Biochemist: Let's start with the sequences. The target is a NUDIX domain-containing protein from a Patescibacteria bacterium, possibly one domain of it.
Target: MRYRISCGVIPVHRDKNNTFRFLLVQGHGDFWGFPKGHKKKHETHQQTAERELLEETGISCDRYLKNTFFTERYRIHKKKGTDIIKKVLYLVGCTSDTQVTLQTTELKSYGWFTLTEARKKLIENRADMLQEVAHILKEDS
Starting binder, a 72-residue minibinder: MRLTIAVSDKYPDFSWMRVVDERDVVSLKDPADALDWTPERLPDGRALFTNSKGQKVVVPLKDGRYVFRLEQ

In silico complex, binder last:
């Protein structure tokens, strides 16, 4: 069994109406998710997450939630060879800059969505994960 | 260190987890220790967490969650 580590960011913006909005990206396979990419050996998990966010979307976050992160795991089935278990670590990052420059070689669409809108686009496990993120953000207010 | 893992019982493969270090002094610079724990669901409904050192912790389901705490 082979393992691959990816790191990403769940980007959060508080709009002018004090409503949280989350940056979602859509890969060429039509699934919505968060910006992420493969960890490099010379980087920390946070360094990978920040680099991939910048490369894929042009976004840099102002700060990250302390002491909390999220993980996702899923199987990637290979036609030949050994299946891959992907482990993804997500930091939760807050940003005032919402201007996205999408890396179109990797991604075909993006949006800043409210929790309700984002949950409709995400597969169930990601939607429930984001619900927990939103819960944490409200507790801190 | 306390790792709090909040996972709904509707995800038998633990497709996502929330990880919290409650000491407030732990940086997110290197979360590798938390990623080292692999959960699996036991037939009786409990969860078994195993790390790369072979350490094992069995955690009961409570209020729809598995809460795992590793003492320092």
Where does the binder sit?

Structural biologist: On a target strand running from Asn67 to Arg75 and a helix carrying Glu124, Asp128, Met129 and Glu132. The binder's strand 2 lines up with the target strand through backbone hydrogen bonds, while its Trp16 and Arg18 reach the target's helix. Its helix 1 covers a greasy patch around the target's Phe69 and Leu89. Every structure and outcome here comes from a prediction model; no experiment has tested any of it.

Biochemist: The first mutant carries Asp24→Glu, in a loop, and Val25→Ile, at the start of helix 1. What do they do?

Structural biologist: Both old residues only graze the target's Asn67. The pair is predicted to be harmless, with computed binding essentially unchanged, so neither substitution is kept. Glu24 still grazes Asn67, and Ile25 has no steady contact. Probably little changes because one swap keeps the negative charge and the other keeps a nonpolar side chain.

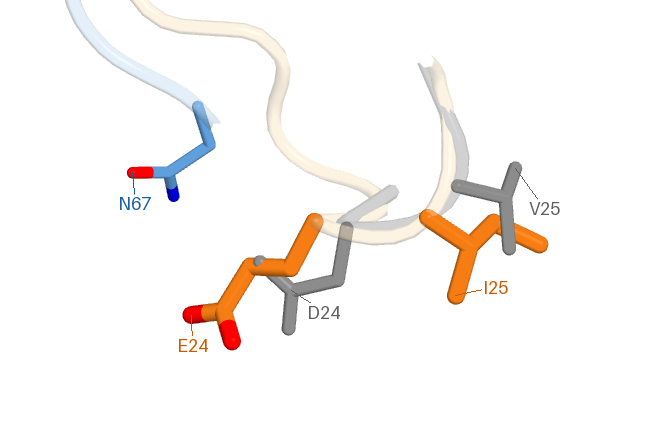
Close-up of Asp24→Glu and Val25→Ile near the target's Asn67, with old side chains gray, new ones orange and target residues blue. In every panel, a dashed line is a polar contact in that particular model; the text goes by what most predictions agree on, which may be fewer bonds.

Biochemist: Next, Phe14→Arg on strand 2. Phe14 merely brushes the target's Arg73.

Structural biologist: This substitution is computed to be favorable, and Arg14 joins the running best. It forms a salt bridge with the target's Glu72 and packs against Tyr74, Ile123 and Asn125. Attraction to Glu72 probably outweighs the nearby like charge of the target's Arg126, even though the binder's Lys10 and Tyr11 lose some contacts.

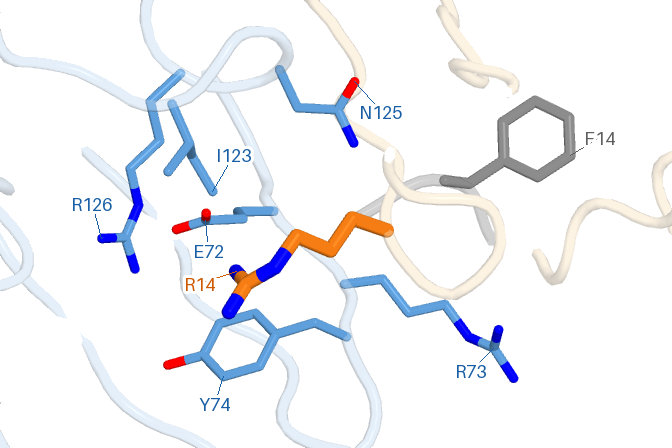
Close-up of Phe14→Arg with the target's Glu72, Arg73, Tyr74, Ile123, Asn125 and Arg126.

Biochemist: Suppose that residue becomes leucine: Arg14→Leu, giving up the salt bridge and the packing you just described?

Structural biologist: Computed binding goes down, and Arg14 stays. The model finds no reliable placement for this mutant, so its new contacts can't be read. Leucine has no charge to offer Glu72, which is the likely cost.

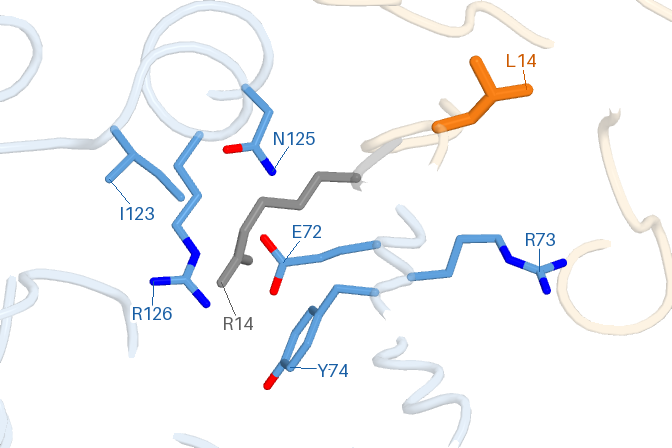
Close-up of Arg14→Leu with the target's Glu72, Arg73, Tyr74, Ile123, Asn125 and Arg126.

Biochemist: The next mutant has three substitutions: Ser8→Thr on strand 1, plus Trp16→Leu and Arg18→Asn on strand 2.

Structural biologist: Ser8 hydrogen-bonds to the target's Glu124. Trp16 spreads over Phe70, Asn125, Asp128, Met129 and Glu132, while Arg18 packs on Phe70, Glu132 and Ile136 and pairs its charge with Glu132. Together the changes are predicted to be very harmful, and none is kept. The predicted pose is too uncertain to show what replaces those contacts. Losing a broad aromatic ring and a positive charge may both matter, but this mutant can't divide the blame.

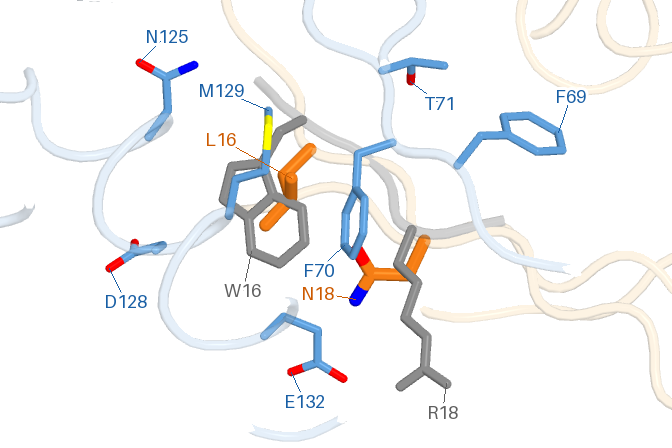
Close-up of Trp16→Leu and Arg18→Asn, with target residues including Phe70, Asp128, Met129 and Glu132.

Biochemist: Now Arg18→Val, with Asp24→Asn in the loop and Ala32→Arg on helix 1.

Structural biologist: Arg18 has the same contacts as before, Asp24 hydrogen-bonds to the target's Asn67, and Ala32 just reaches His45. The trio is computed to be unfavorable, so the running best stands. Again, no dependable pose emerges. Valine can't form Arg18's salt bridge with Glu132, a plausible part of the loss, though the other two substitutions may contribute.

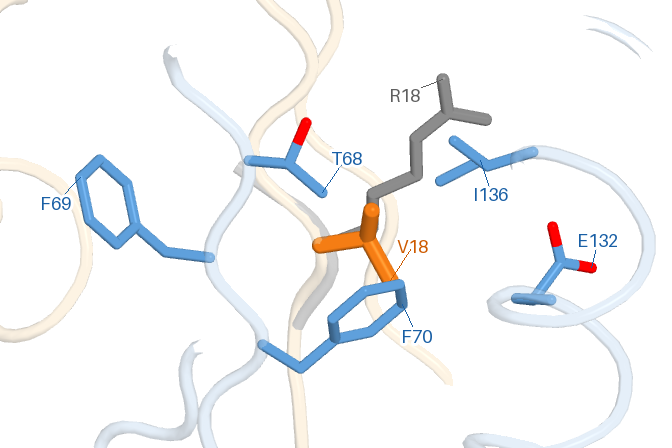
Close-up of Arg18→Val with the target's Thr68, Phe69, Phe70, Glu132 and Ile136.

Biochemist: What about Tyr11→Asp in a loop, with Trp16→Phe and Val19→Leu on strand 2?

Structural biologist: Tyr11 packs on the target's Glu124, Trp16 has its broad contact with the helix, and Val19 packs on Phe69 while pairing with it through the backbone. Computed binding drops sharply, and all three are dropped. The new interface is unresolved. Asp11 would put a negative charge near Glu124, a likely problem, but the separate effects of Phe16 and Leu19 remain unknown.

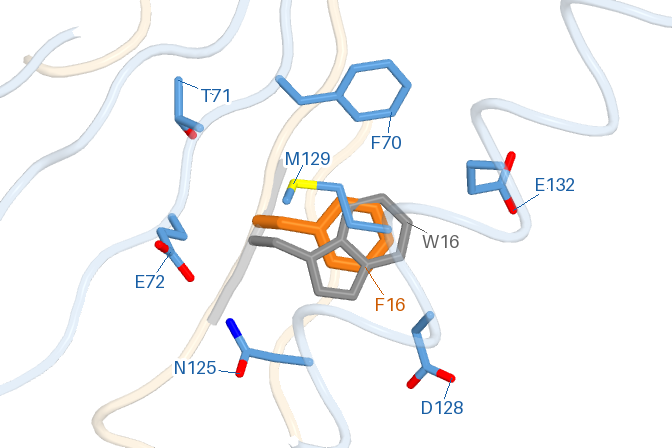
Close-up of Trp16→Phe with the target's Phe70, Thr71, Glu72, Asn125, Asp128, Met129 and Glu132.

Biochemist: Val19→Leu also appears with Ser15→Asp, both on strand 2. Does this pair do any better?

Structural biologist: Ser15 shares a backbone-to-backbone hydrogen bond with the target's Arg73, and Val19 still sits on Phe69. The pair is predicted to be harmful, and neither change is carried forward. With no trustworthy pose, the contacts don't say why. Leu19 has now been tried twice, but always in company.

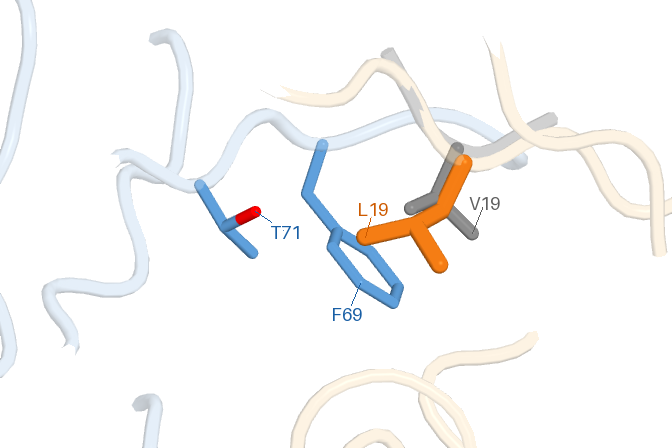
Close-up of Val19→Leu with the target's Phe69 and Thr71.

Biochemist: Then consider Arg23→Ser in a loop, with Val26→Asp and Ser27→Val on helix 1.

Structural biologist: Arg23 and Ser27 have no steady contact, and Val26 only skims the target's Lys66 and Asn67. Computed binding goes up, and all three enter the running best. Val27 now packs on Asn67, Thr68 and Phe69, while Ser23 and Asp26 touch nothing steadily. Elsewhere, Lys10 packs on Glu124 and Leu28 gains Leu91. A nonpolar side chain beside Phe69 is a reasonable explanation, but the three arrive together, so none earns sole credit.

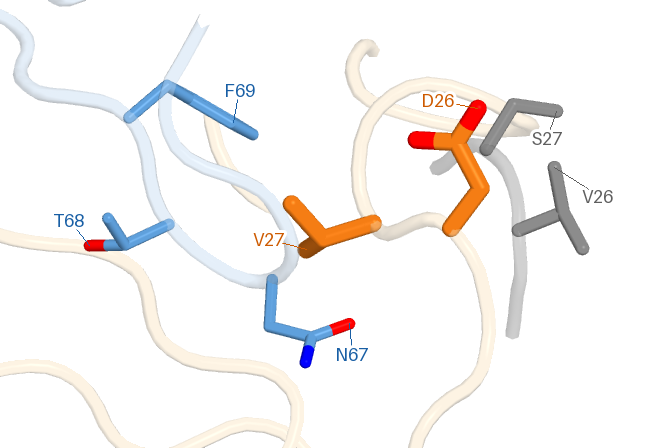
Close-up of Ser27→Val and Val26→Asp with the target's Asn67, Thr68 and Phe69.

Biochemist: On that background, try Tyr11→Arg, Asp24→Thr and Leu28→Ser, the last on helix 1.

Structural biologist: Tyr11 packs on and hydrogen-bonds to the target's Glu124, Asp24 grazes Asn67, and Leu28 packs on Phe69, Leu89 and Leu91. The combination is computed to be strongly unfavorable and is set aside. The model can't place it confidently. Small, polar serine is a poor match for that greasy patch, though the shares of the three can't be separated.

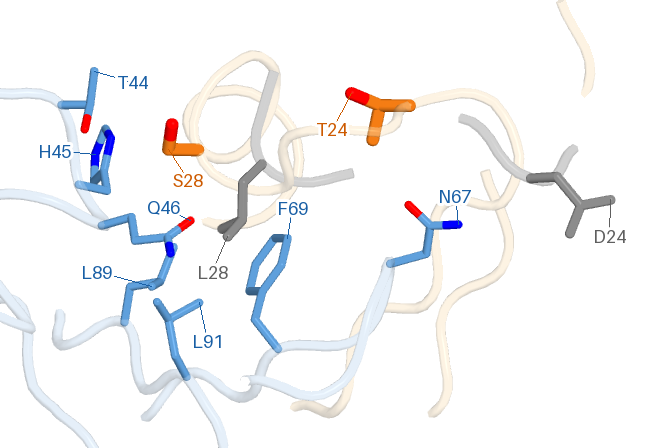
Close-up of Leu28→Ser and Asp24→Thr, with target residues including Asn67, Phe69, Leu89 and Leu91.

Biochemist: Pro31→Val, also on helix 1, comes alone. Proline packs on the target's His45, Phe69 and Leu89.

Structural biologist: The substitution is predicted to be helpful, and Val31 is carried forward. Yet valine packs on the same three residues, while Tyr11, Leu28 and Leu35 each lose a contact. The contact list doesn't explain the gain.

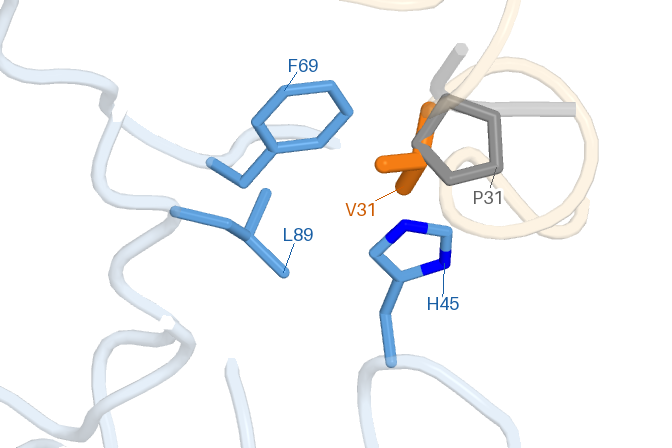
Close-up of Pro31→Val with the target's His45, Phe69 and Leu89.

Biochemist: Now Val31→Ala, together with Thr4→Ile on strand 1. Thr4 has no steady target contact, and Val31 has those three.

Structural biologist: Computed binding goes up again, and the running best takes both. Ile4 grazes the target's Glu132, while Ala31 loses steady contact. The whole pose shifts: Ser8 regains Glu124 and Tyr11 reaches Ile123, but Lys10 and Arg14 lose their salt bridges. These mixed changes don't reveal the cause, or which substitution matters more.

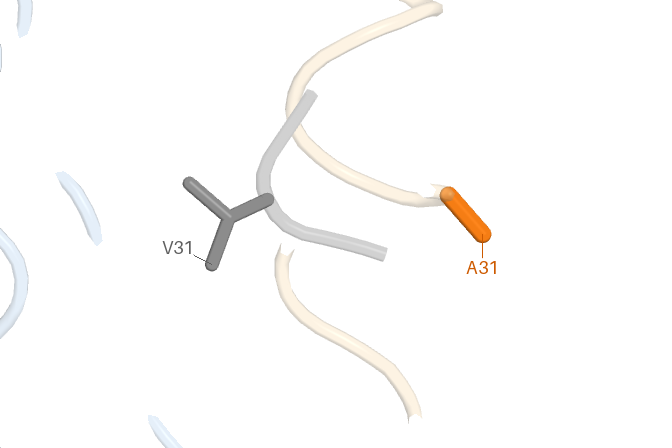
Close-up of Val31→Ala, with no target residue close enough to be drawn.

Biochemist: Glu22→Arg reverses a charge in the loop before helix 1, where Glu22 only grazes the target's Asn67.

Structural biologist: It is predicted to be very harmful, so Glu22 remains. Arg22 makes no steady contact, and Trp16 picks up packing on Glu72. Such small changes hardly account for the drop. Repulsion from the target's nearby Lys66 is possible, but unproven.

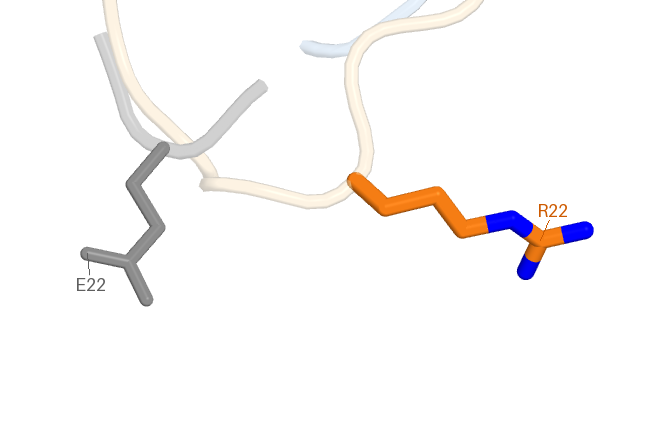
Close-up of Glu22→Arg, with no target residue close enough to be drawn.

Biochemist: What if Leu28→Thr is made by itself? In the running best, Leu28 packs on the target's Phe69.

Structural biologist: Computed binding falls steeply, and leucine stays. Thr28 only grazes Gln46, and Val25 also loses Phe69, although Val27 and Ala31 gain packing nearby. Threonine is smaller and more polar, so it probably covers the greasy surface less well.

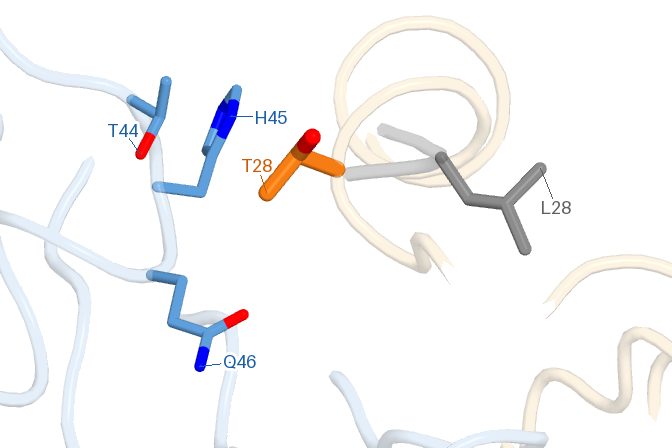
Close-up of Leu28→Thr with the target's Thr44, His45 and Gln46.

Biochemist: And Leu28→Thr paired with Val20→Thr on strand 2, where Val20 skims Asn67 and Thr68?

Structural biologist: The double mutant is computed to be unfavorable, and neither change is kept. Thr20 hydrogen-bonds to the target's Thr68, but Thr28 only grazes His45. The pose shifts too: Arg14 recovers its salt bridge with Glu72, while Ser8 loses Glu124. Loss of leucine's packing on Phe69 is again the likely cost.

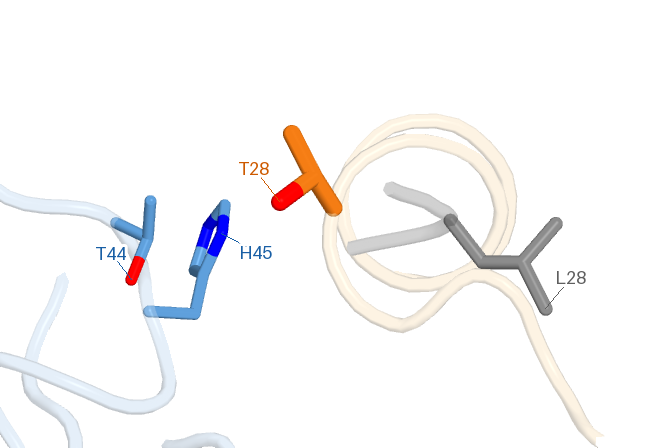
Close-up of Leu28→Thr, made together with Val20→Thr, with the target's Thr44 and His45.

Biochemist: Then take Val20→Thr alone, with Leu28 intact.

Structural biologist: It is predicted to be harmless, leaving computed binding about level, so the running best keeps valine. Thr20 again hydrogen-bonds to Thr68, but Arg18 and the backbone of Val19 lose their hydrogen bonds to that same residue. Gain and loss plausibly cancel.

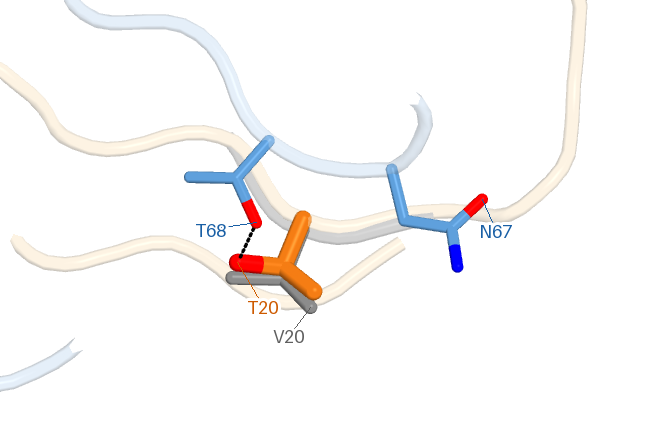
Close-up of Val20→Thr with the target's Asn67 and Thr68.

Biochemist: Val19→Ala tests its neighbor alone. Val19 packs on Phe69 and makes backbone hydrogen bonds to Phe69 and Thr68.

Structural biologist: Computed binding drops sharply, and Val19 stays. Ala19 keeps all those contacts, but Val25 loses Phe69 and Leu89, and Asp26 loses Thr44. The smaller side chain probably fills the space beside Phe69 less well.

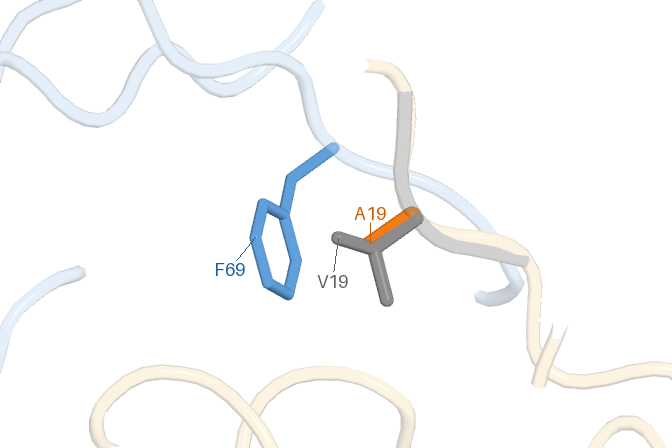
Close-up of Val19→Ala with the target's Phe69.

Biochemist: So which design ends up best?

Structural biologist: The one holding Thr4→Ile, Phe14→Arg, Arg23→Ser, Val26→Asp, Ser27→Val and, at position 31, proline replaced first by valine and then by alanine. Its computed binding is far better than the starting design's.
Final binder: MRLIIAVSDKYPDRSWMRVVDESDVDVLKDAADALDWTPERLPDGRALFTNSKGQKVVVPLKDGRYVFRLEQ

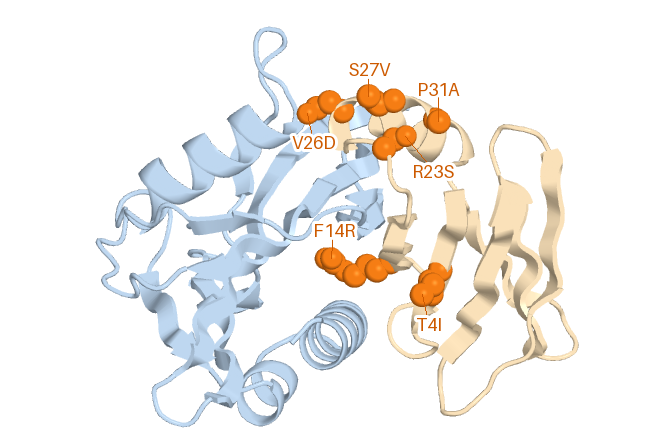
The whole final complex, target pale blue and binder pale orange, with side chains that differ from the start as orange spheres.

Biochemist: What does this target want from a binder?

Structural biologist: The predictions favor nonpolar side chains against the target's Phe69, Leu89 and Leu91. Leu28 and Val19 have the clearest support, since Thr28 and Ala19 are each harmful alone. Val25 and Val27 also pack there, though Val27's benefit was never isolated. Bulk isn't welcome everywhere: position 31 improves from proline to valine, then again with alanine, although Ile4 shares that last step.

Biochemist: And the charged side?

Structural biologist: Arginine is favored at position 14, near the target's Glu72, over both phenylalanine and leucine. Keep Trp16 across the target's helix and Arg18 beside Glu132; every mutant that alters them does worse, but always with other changes present. Lys10 and Arg65 also suit the acidic residues Glu124 and Asp128, while Asp36 pairs with the target's Arg73 and Lys87, though none of these three was tested by substitution. Avoid arginine at position 22, and be wary of aspartate or arginine at position 11, where the evidence is mixed with other changes. Position 20 tolerates valine or threonine.